Computed effects of sequence changes in a minibinder against a butyrophilin subfamily 1 member A1-like protein

The target is butyrophilin subfamily 1 member A1-like from Polypterus senegalus; the sequence used may be one domain of it.

Target sequence: MNLQMRWTLLILLFLHNTDISWADSFIVVGPSKPVVTYVGEDVVLPASLSPALNAEAFQVRWFTTDFRSPQLLYIDYNIRIQSDTRRTLSRDNLKNGNVSLIIRNVRVSDDHLYKCLVISGLTDEETQVSLTVEVLGAQPSISMSSTEGQKTRLECRLRSGTPNQKSPGGT

Starting minibinder, 76 residues: PPPRRLPLQLRITVPARDEDGDPFEVTYRFYIDRYPDGTLRYPISRFDRGILVERGTTDDLDEYLSAIEAAALAAA

A model of the two together, with the target as the first chain:
Amino acid sequence: MNLQMRWTLLILLFLHNTDISWADSFIVVGPSKPVVTYVGEDVVLPASLSPALNAEAFQVRWFTTDFRSPQLLYIDYNIRIQSDTRRTLSRDNLKNGNVSLIIRNVRVSDDHLYKCLVISGLTDEETQVSLTVEVLGAQPSISMSSTEGQKTRLECRLRSGTPNQKSPGGT
Amino acid sequence: PPPRRLPLQLRITVPARDEDGDPFEVTYRFYIDRYPDGTLRYPISRFDRGILVERGTTDDLDEYLSAIEAAALAAA
Repeated sequence: MNLQMRWTLLILLFLHNTDISWADSFIVVGPSKPVVTYVGEDVVLPASLSPALNAEAFQVRWFTTDFRSPQLLYIDYNIRIQSDTRRTLSRDNLKNGNVSLIIRNVRVSDDHLYKCLVISGLTDEETQVSLTVEVLGAQPSISMSSTEGQKTRLECRLRSGTPNQKSPGGT
Repeated sequence: PPPRRLPLQLRITVPARDEDGDPFEVTYRFYIDRYPDGTLRYPISRFDRGILVERGTTDDLDEYLSAIEAAALAAA
């Protein structure tokens, strides 16, 4: 701490409303690995508070680029912005700090890195959830390397993901 | 490795003026994050009229506070 910082803080304290307090804190926890799903499936993008506070009174923003343009906004006990009716959250799960985004009937255009921002008072915390969307029945990218020798004679290989395989993120 | 969030926060509420010259309040809330190498960074959230409008971070809190003071004096 230097003398300039001390004087700046003293001036701010004298002229303005400045407060130093204990941080009321939670963090937002998301998955460590991408969530993988298939076109047409329902998927959950997991996110939760730690500690598991009741988030019914909190603000939740799910967005891809800018938190000011959310895909879904929960505020004032209601979903106030919902860019697509396929995207929602569970209001009952908010009581346990579960702020997960639910996307029904997933499309290729849903493939994004999502951010979940949770705001309560002057606390704001976020996490990221990567969603990868695959097309069921697309041929997997099978290497034809001569050393490993997988063939693309291909009625025999798994489609991109096994038939009807559900996303692991559907917790 | 992730930083450790210290249990303290700083809040500073200052006057500002909108494009029409009308006064309003801006609150800056700072957290303090300590990284394993001992360096500090300060997550910042700006609230205009209590609404979160900007998020960022700084490694020079003194410089940031000085900029806030200068803008607040200009709006007075």

All structures and binding outcomes described here were computed, not measured.

The first variant carried lysine in place of Arg11, leucine in place of Arg29 and lysine in place of Arg55. Relative to the starting design, predicted affinity for the target was lowered. Arg11, on the first strand, had paired with target Asp19 through both backbone and charge; Lys11 kept only the backbone pairing and its packing on target Leu122. Arg29, on the second strand, had bridged to target Asp124, whereas Leu29 packed on Thr123. On the fourth strand, Lys55 kept salt bridges to Asp124 and Glu126 but lost packing on Leu117. The lost charge pairs probably mattered, though the three swaps were not separated. The starting design remained the working design.

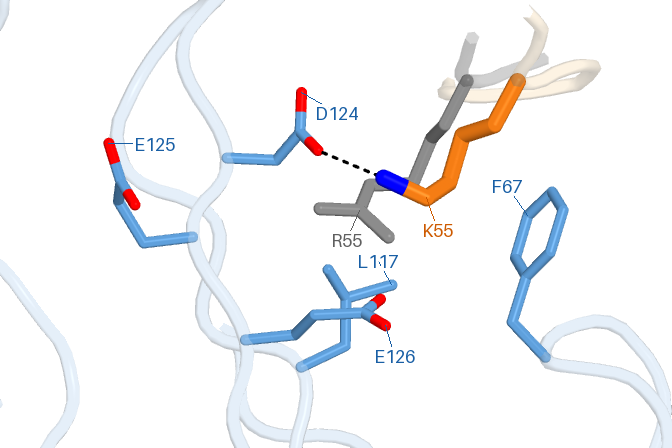
Close-up of lysine (orange) in place of Arg55 (gray), with target residues Phe67, Leu117, Asp124, Glu125 and Glu126 in blue. Here and below, any dashes link polar atoms that lie close in one sampled model; the text follows the consensus of the predictions, so the two can differ.

The next variant had serine in place of Gln9 and valine in place of Leu73. The model suggested that these swaps left affinity about where it was. Gln9, in the loop before the first strand, had hydrogen-bonded to target Ser21 through backbone and side chain; Ser9 made only slight contact there. On the helix, Leu73 had grazed target Leu15, and Val73 did not. Nearby, Arg29 exchanged its salt bridge with Asp124 for a hydrogen bond to Thr123, while Tyr31 gained hydrogen bonds to Asp124. These losses and gains may have offset one another. Neither swap was carried forward.

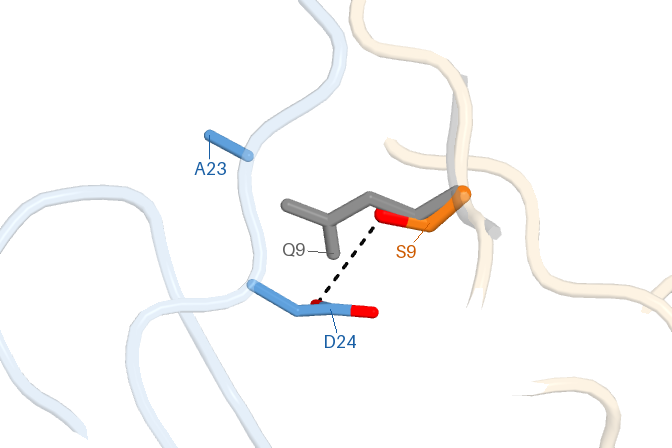
Close-up of serine in place of Gln9, the old binder laid onto the new pose, with target residues Ala23 and Asp24 drawn.

Leucine in place of Thr13, phenylalanine in place of Leu52 and arginine in place of Glu69 came next. This variant was predicted to lose a great deal of affinity. In the working design, Thr13 paired with the backbone of target Asn17, Leu52 packed on Phe67, Ile119 and Asp124, and Glu69 on the helix lay against Ile11 and Leu12. The model gave no trustworthy placement for the variant, so its new contacts cannot be read. Phenylalanine may have been too bulky for leucine's place, but the swaps were not tested apart. The working design was unchanged.

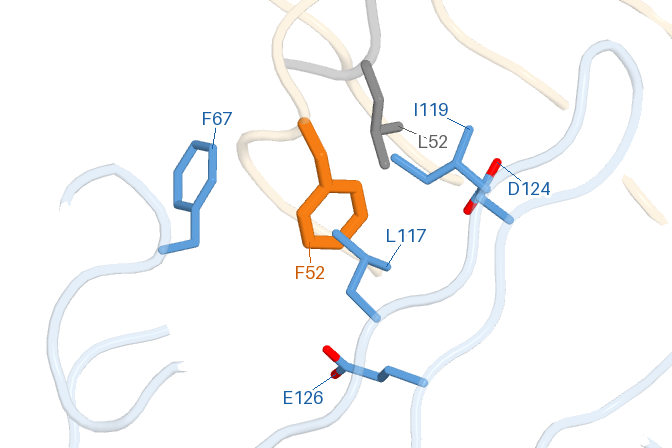
Close-up of phenylalanine in place of Leu52, with target residues Phe67, Leu117, Ile119, Asp124 and Glu126 drawn.

Another variant combined serine in place of Val14, isoleucine in place of Phe47 and glycine in place of Asp62. Its computed affinity for the target, set against the working design, was much lower. Val14 had packed on target His16, Phe47 on the third strand had covered Leu122, and Asp62 on the helix had touched Met5. Again the binder could not be placed reliably. One possible reason is that isoleucine lacks the broad aromatic face that Phe47 offered Leu122. The working design stood.

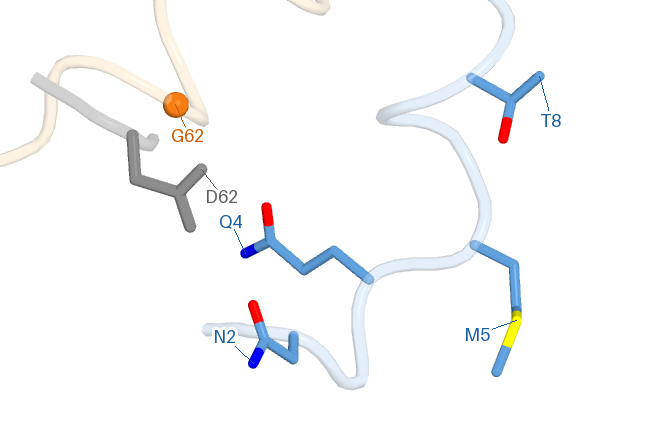
Close-up of glycine in place of Asp62, with target residues Asn2, Gln4, Met5 and Thr8 drawn.

Glutamate in place of Gln9, glutamate in place of Tyr31 and lysine in place of Glu54 were then combined. Relative to the working design, predicted affinity was greatly lowered. Gln9 had bonded to Ser21; Tyr31, on the second strand, had lain beside target Asp24, Asp124 and Glu125; Glu54 had only grazed Phe67. The variant's pose was too uncertain to interpret, but two new negative charges near an acidic part of the target would be expected to cause repulsion. None of the swaps was kept.

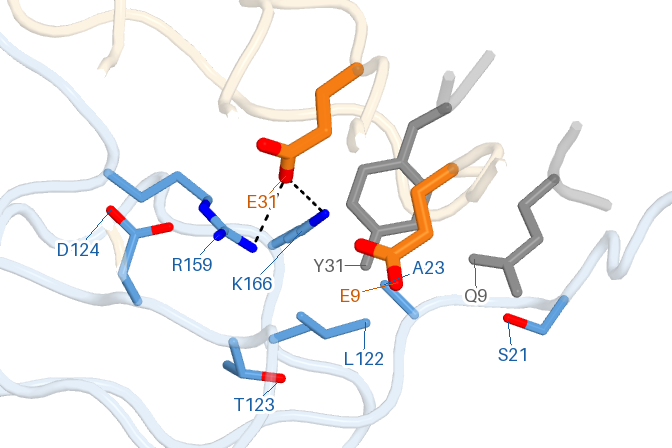
Close-up of glutamate in place of Gln9 and of Tyr31, with target residues Ser21, Ala23, Leu122, Thr123, Asp124, Arg159 and Lys166 drawn.

The following variant had proline in place of Leu10, arginine in place of Phe47 and lysine in place of Glu69. The model suggested that the combination left affinity far lower than before. Leu10 had packed on target Ile20 from the first strand, Phe47 on Leu122, and Glu69 on Ile11 and Leu12. No dependable pose emerged to show what replaced them. Proline commonly disrupts strands, which may have contributed, although the other swaps could have too. The working design was retained.

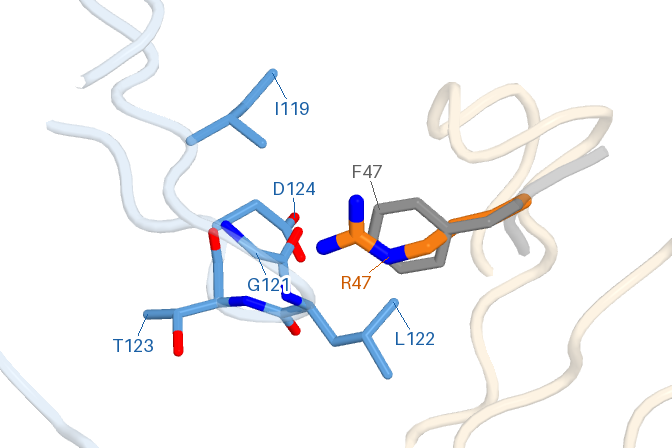
Close-up of arginine in place of Phe47, the variant laid onto the earlier design's pose, with target residues Ile119, Gly121, Leu122, Thr123 and Asp124 drawn.

Tyrosine in place of Phe24, asparagine in place of Tyr35 and valine in place of Leu73 formed the next variant. It was predicted to gain affinity, and it became the working design. Positions 24 and 35, both on the second strand, had no steady target contact before or after, and Val73 gave up only Leu73's slight touch on Leu15. The one recorded gain was Tyr31 packing on target Glu125. The contacts do not explain the improvement, and the three swaps cannot be ranked.

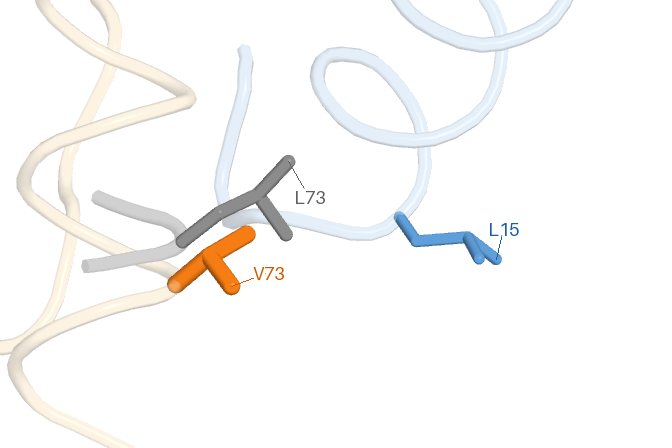
Close-up of valine in place of Leu73, with target residue Leu15 drawn.

To this design were added arginine in place of Asp22, proline in place of Leu61 and alanine in place of Glu69. Computed affinity against the working design was higher, and all three swaps were carried forward. Residues 22 and 61 touched nothing on the target in either version. Glu69 had packed on target Leu12, while Ala69 made no steady contact; removing a charge beside a greasy leucine may have helped. Elsewhere, Leu10 packed on Ile20 and Arg11 gained hydrogen bonds to Leu122 and Thr123, while Val14 lost His16, and Arg29 and Tyr31 each lost a hydrogen bond. No single swap can be credited.

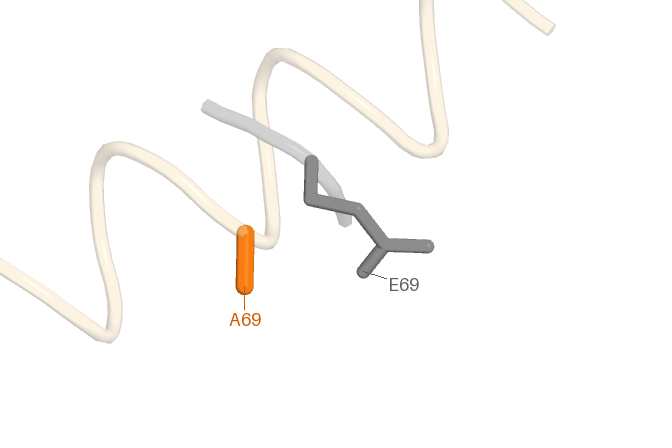
Close-up of alanine in place of Glu69, the old binder laid onto the new pose, with no target residue close enough to be drawn.

The next variant placed glutamine in place of Arg11 and leucine in place of Ala67. Relative to the working design, predicted affinity was greatly lowered. Arg11 had formed salt bridges with target Asp19 and Asp24, hydrogen bonds to Leu122 and Thr123, and a backbone pairing with Asp19. Ala67, on the helix, had no steady contact. The variant's pose was unreliable, but uncharged glutamine cannot form those salt bridges, a likely part of the loss. Arg11 and Ala67 stayed.

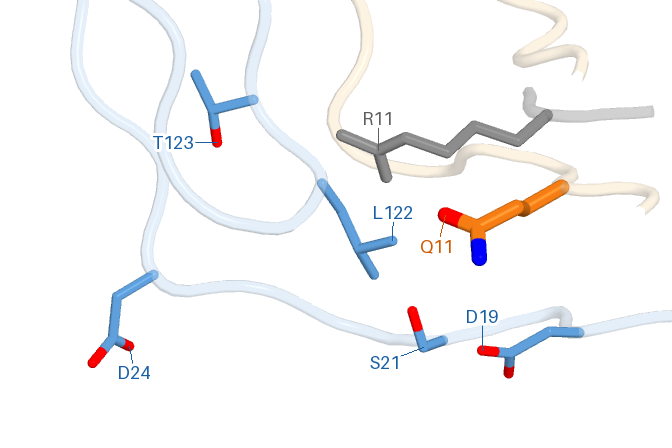
Close-up of glutamine in place of Arg11, with target residues Asp19, Ser21, Asp24, Leu122 and Thr123 drawn.

Phenylalanine in place of Pro7 was then paired with serine in place of Gln9. The model suggested that this left affinity higher than before, and the variant became the working design. Pro7 had packed on target Trp22 and paired with Ala23; Phe7 only brushed Asp24. Gln9 had paired with the backbone of Ser21, whereas Ser9 paired with that of Ala23 and hydrogen-bonded to Asp24 through both backbone and side chain. Arg5 gained a salt bridge with Asp24, while Arg11 lost its bridge to Asp19 and Thr13 its pairing with Asn17. Serine's small, polar side chain may suit the place beside Asp24, but the same swap had made little difference earlier, in other company.

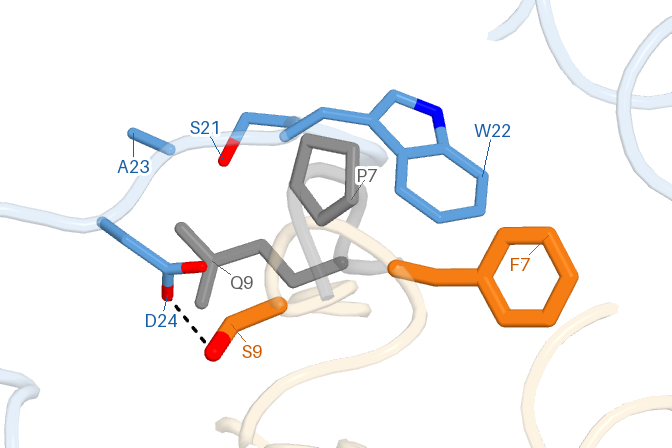
Close-up of serine in place of Gln9 and phenylalanine in place of Pro7, with target residues Ser21, Trp22, Ala23 and Asp24 drawn.

Valine in place of Ser9 and asparagine in place of Pro61 followed. This variant was predicted to lose much of its affinity. Val9 paired with Ser21 instead of Ala23 and packed on Leu122, giving up both hydrogen bonds to Asp24; Asn61 only grazed target Leu3. The whole pose moved. Arg4 lost hydrogen bonds to the backbone of Val28 and Glu126, and took over the salt bridge with Asp24 that Arg5 had made. Valine has no hydroxyl group to offer Asp24, which may have contributed. Ser9 and Pro61 were kept.

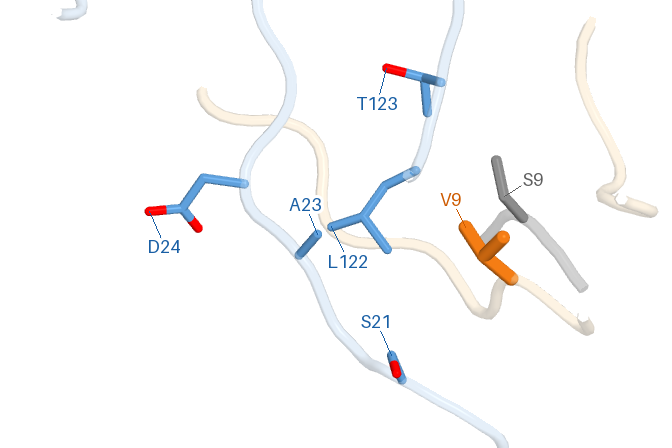
Close-up of valine in place of Ser9, with target residues Ser21, Ala23, Asp24, Leu122 and Thr123 drawn.

A further variant had tyrosine in place of Leu10, tyrosine in place of Arg41 and phenylalanine in place of Leu65. Its computed affinity, compared with that of the working design, was much lower. Leu10 had packed on target Trp22, but Tyr10 packed on Ile20. Arg41, on the third strand, had bridged to Glu126, and Tyr41 touched nothing. On the helix, Leu65 had packed on Trp7, while Phe65 barely met target Leu10. The pose shifted, and Arg4 and Arg5 lost their polar contacts with Val28, Glu126 and Asp24. Losing the positive charge at position 41 is one plausible cause among three swaps. The working design did not change.

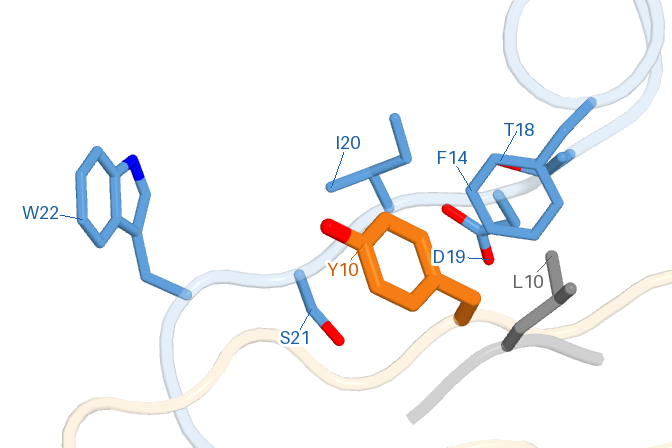
Close-up of tyrosine in place of Leu10, with target residues Phe14, Thr18, Asp19, Ile20, Ser21 and Trp22 drawn.

Next came alanine in place of Leu10, leucine in place of Arg41 and glycine in place of Leu52. Relative to the working design, predicted affinity was greatly lowered. The three original residues had respectively packed on Trp22, bridged to Glu126, and packed on Phe67, Ile119 and Asp124. No pose could be trusted for the variant. Alanine and glycine offer much less greasy surface than leucine, a probable but unisolated contribution. All three original residues were retained.

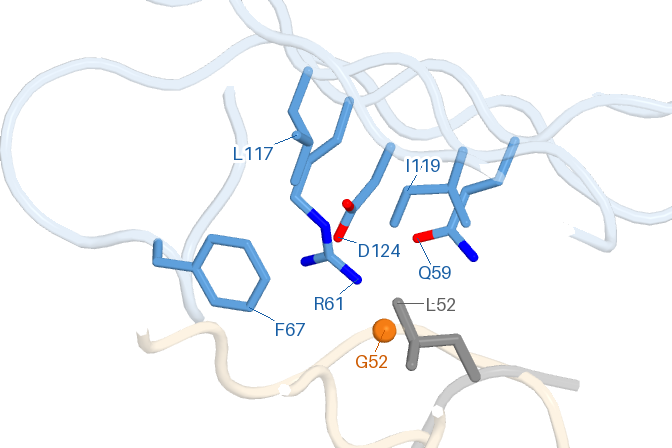
Close-up of glycine in place of Leu52, with target residues Gln59, Arg61, Phe67, Leu117, Ile119 and Asp124 drawn.

Glutamine in place of Arg29, isoleucine in place of Arg41 and leucine in place of Tyr64 were tested together. The model suggested that they left affinity far lower than before. Arg29 had bridged to target Asp24, Asp124 and Glu125, and Arg41 to Glu126; Tyr64, on the helix, had no steady contact. The new arrangement could not be resolved with confidence. Both arginine replacements removed a positive charge facing acidic residues, which probably hurt. The working design held.

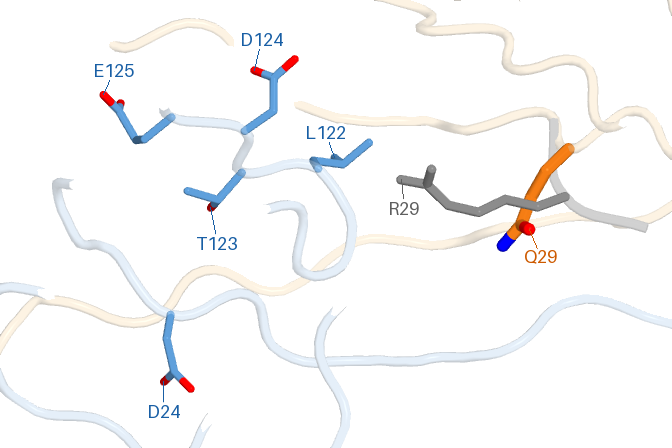
Close-up of glutamine in place of Arg29, with target residues Asp24, Leu122, Thr123, Asp124 and Glu125 drawn.

Another variant brought in glutamine in place of Ser9, valine in place of Thr27 and tyrosine in place of Asn35. It was predicted to lose a large share of its affinity. Gln9 paired with Ser21 and packed on Ala23, without Ser9's hydrogen bonds to Asp24. Val27 lost Thr27's packing on Leu122, and position 35 again touched nothing. Tyr31 gained contact with Asp124, but the pose shifted and Arg4 and Arg5 lost their polar contacts. Glutamine's greater size may have disfavored the Ser9 arrangement. No swap was adopted.

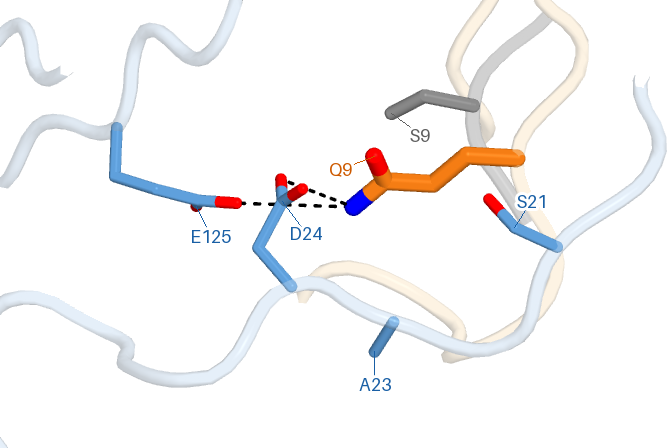
Close-up of glutamine in place of Ser9, with target residues Ser21, Ala23, Asp24 and Glu125 drawn.

The last variant had serine in place of Thr39 and valine in place of Arg41. Its computed affinity for the target, relative to the working design, was much lower. Thr39, on the third strand, had no steady target contact, and neither did Ser39. Arg41 had bridged to Glu126; Val41 made no steady contact. The pose shifted, with Arg4 and Arg5 again losing their polar contacts. Valine cannot replace arginine's charge, a likely reason for the loss, though Ser39 was not tested alone.

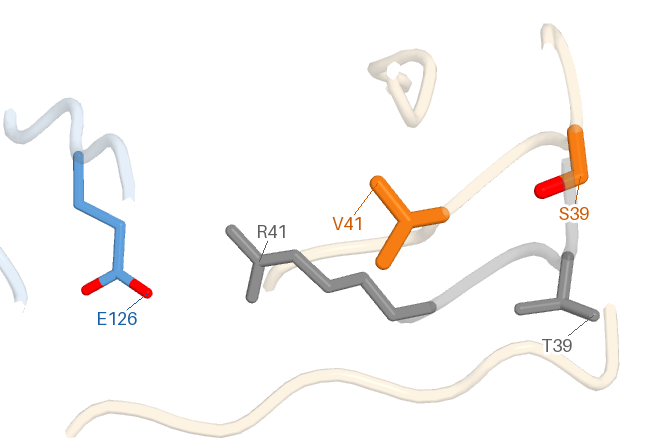
Close-up of valine in place of Arg41 and serine in place of Thr39, with target residue Glu126 drawn.

The best design overall was therefore the one that gained Phe7 and Ser9, on top of Arg22, Tyr24, Asn35, Pro61, Ala69 and Val73. It was predicted to bind far better than the starting design.

Final minibinder: PPPRRLFLSLRITVPARDEDGRPYEVTYRFYIDRNPDGTLRYPISRFDRGILVERGTTDDPDEYLSAIAAAAVAAA

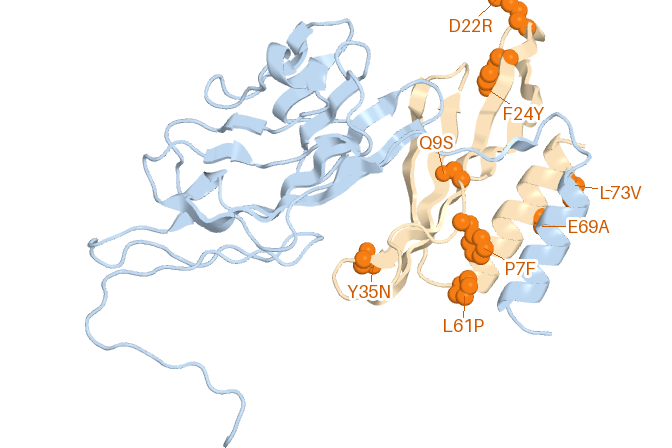
The whole final complex, with the target in pale blue, the binder in pale orange and the side chains that differ from the start as orange spheres.

The predictions favor a binder that meets this target's acidic residues with arginines. In the final model, Arg5 and Arg29 face Asp24 and Glu125, Arg29 and Arg55 face Asp124, and Arg41 and Arg55 face Glu126. Arg11 contributes hydrogen bonds and packing near Leu122. Every variant that replaced Arg11, Arg29, Arg41 or Arg55 was predicted to be worse, though always alongside other swaps. Added negative charge is best avoided here; Asp33, close to Glu125, remains a possible weakness.

Between these charges, greasy side chains should cover the target's greasy surface: Leu10 on Trp22, Phe47 on Leu122, Leu52 on Phe67 and Ile119, and Leu65 on Trp7. Every replacement tried at these four positions belonged to a losing combination, so keeping them is the cautious choice. Position 9 favors small, polar serine in the final arrangement, where valine and glutamine each accompanied a large predicted loss. At position 69, alanine was part of an improvement, while arginine and lysine appeared in failures. Several helpful combinations also changed residues that do not touch the target, and their separate effects remain unknown.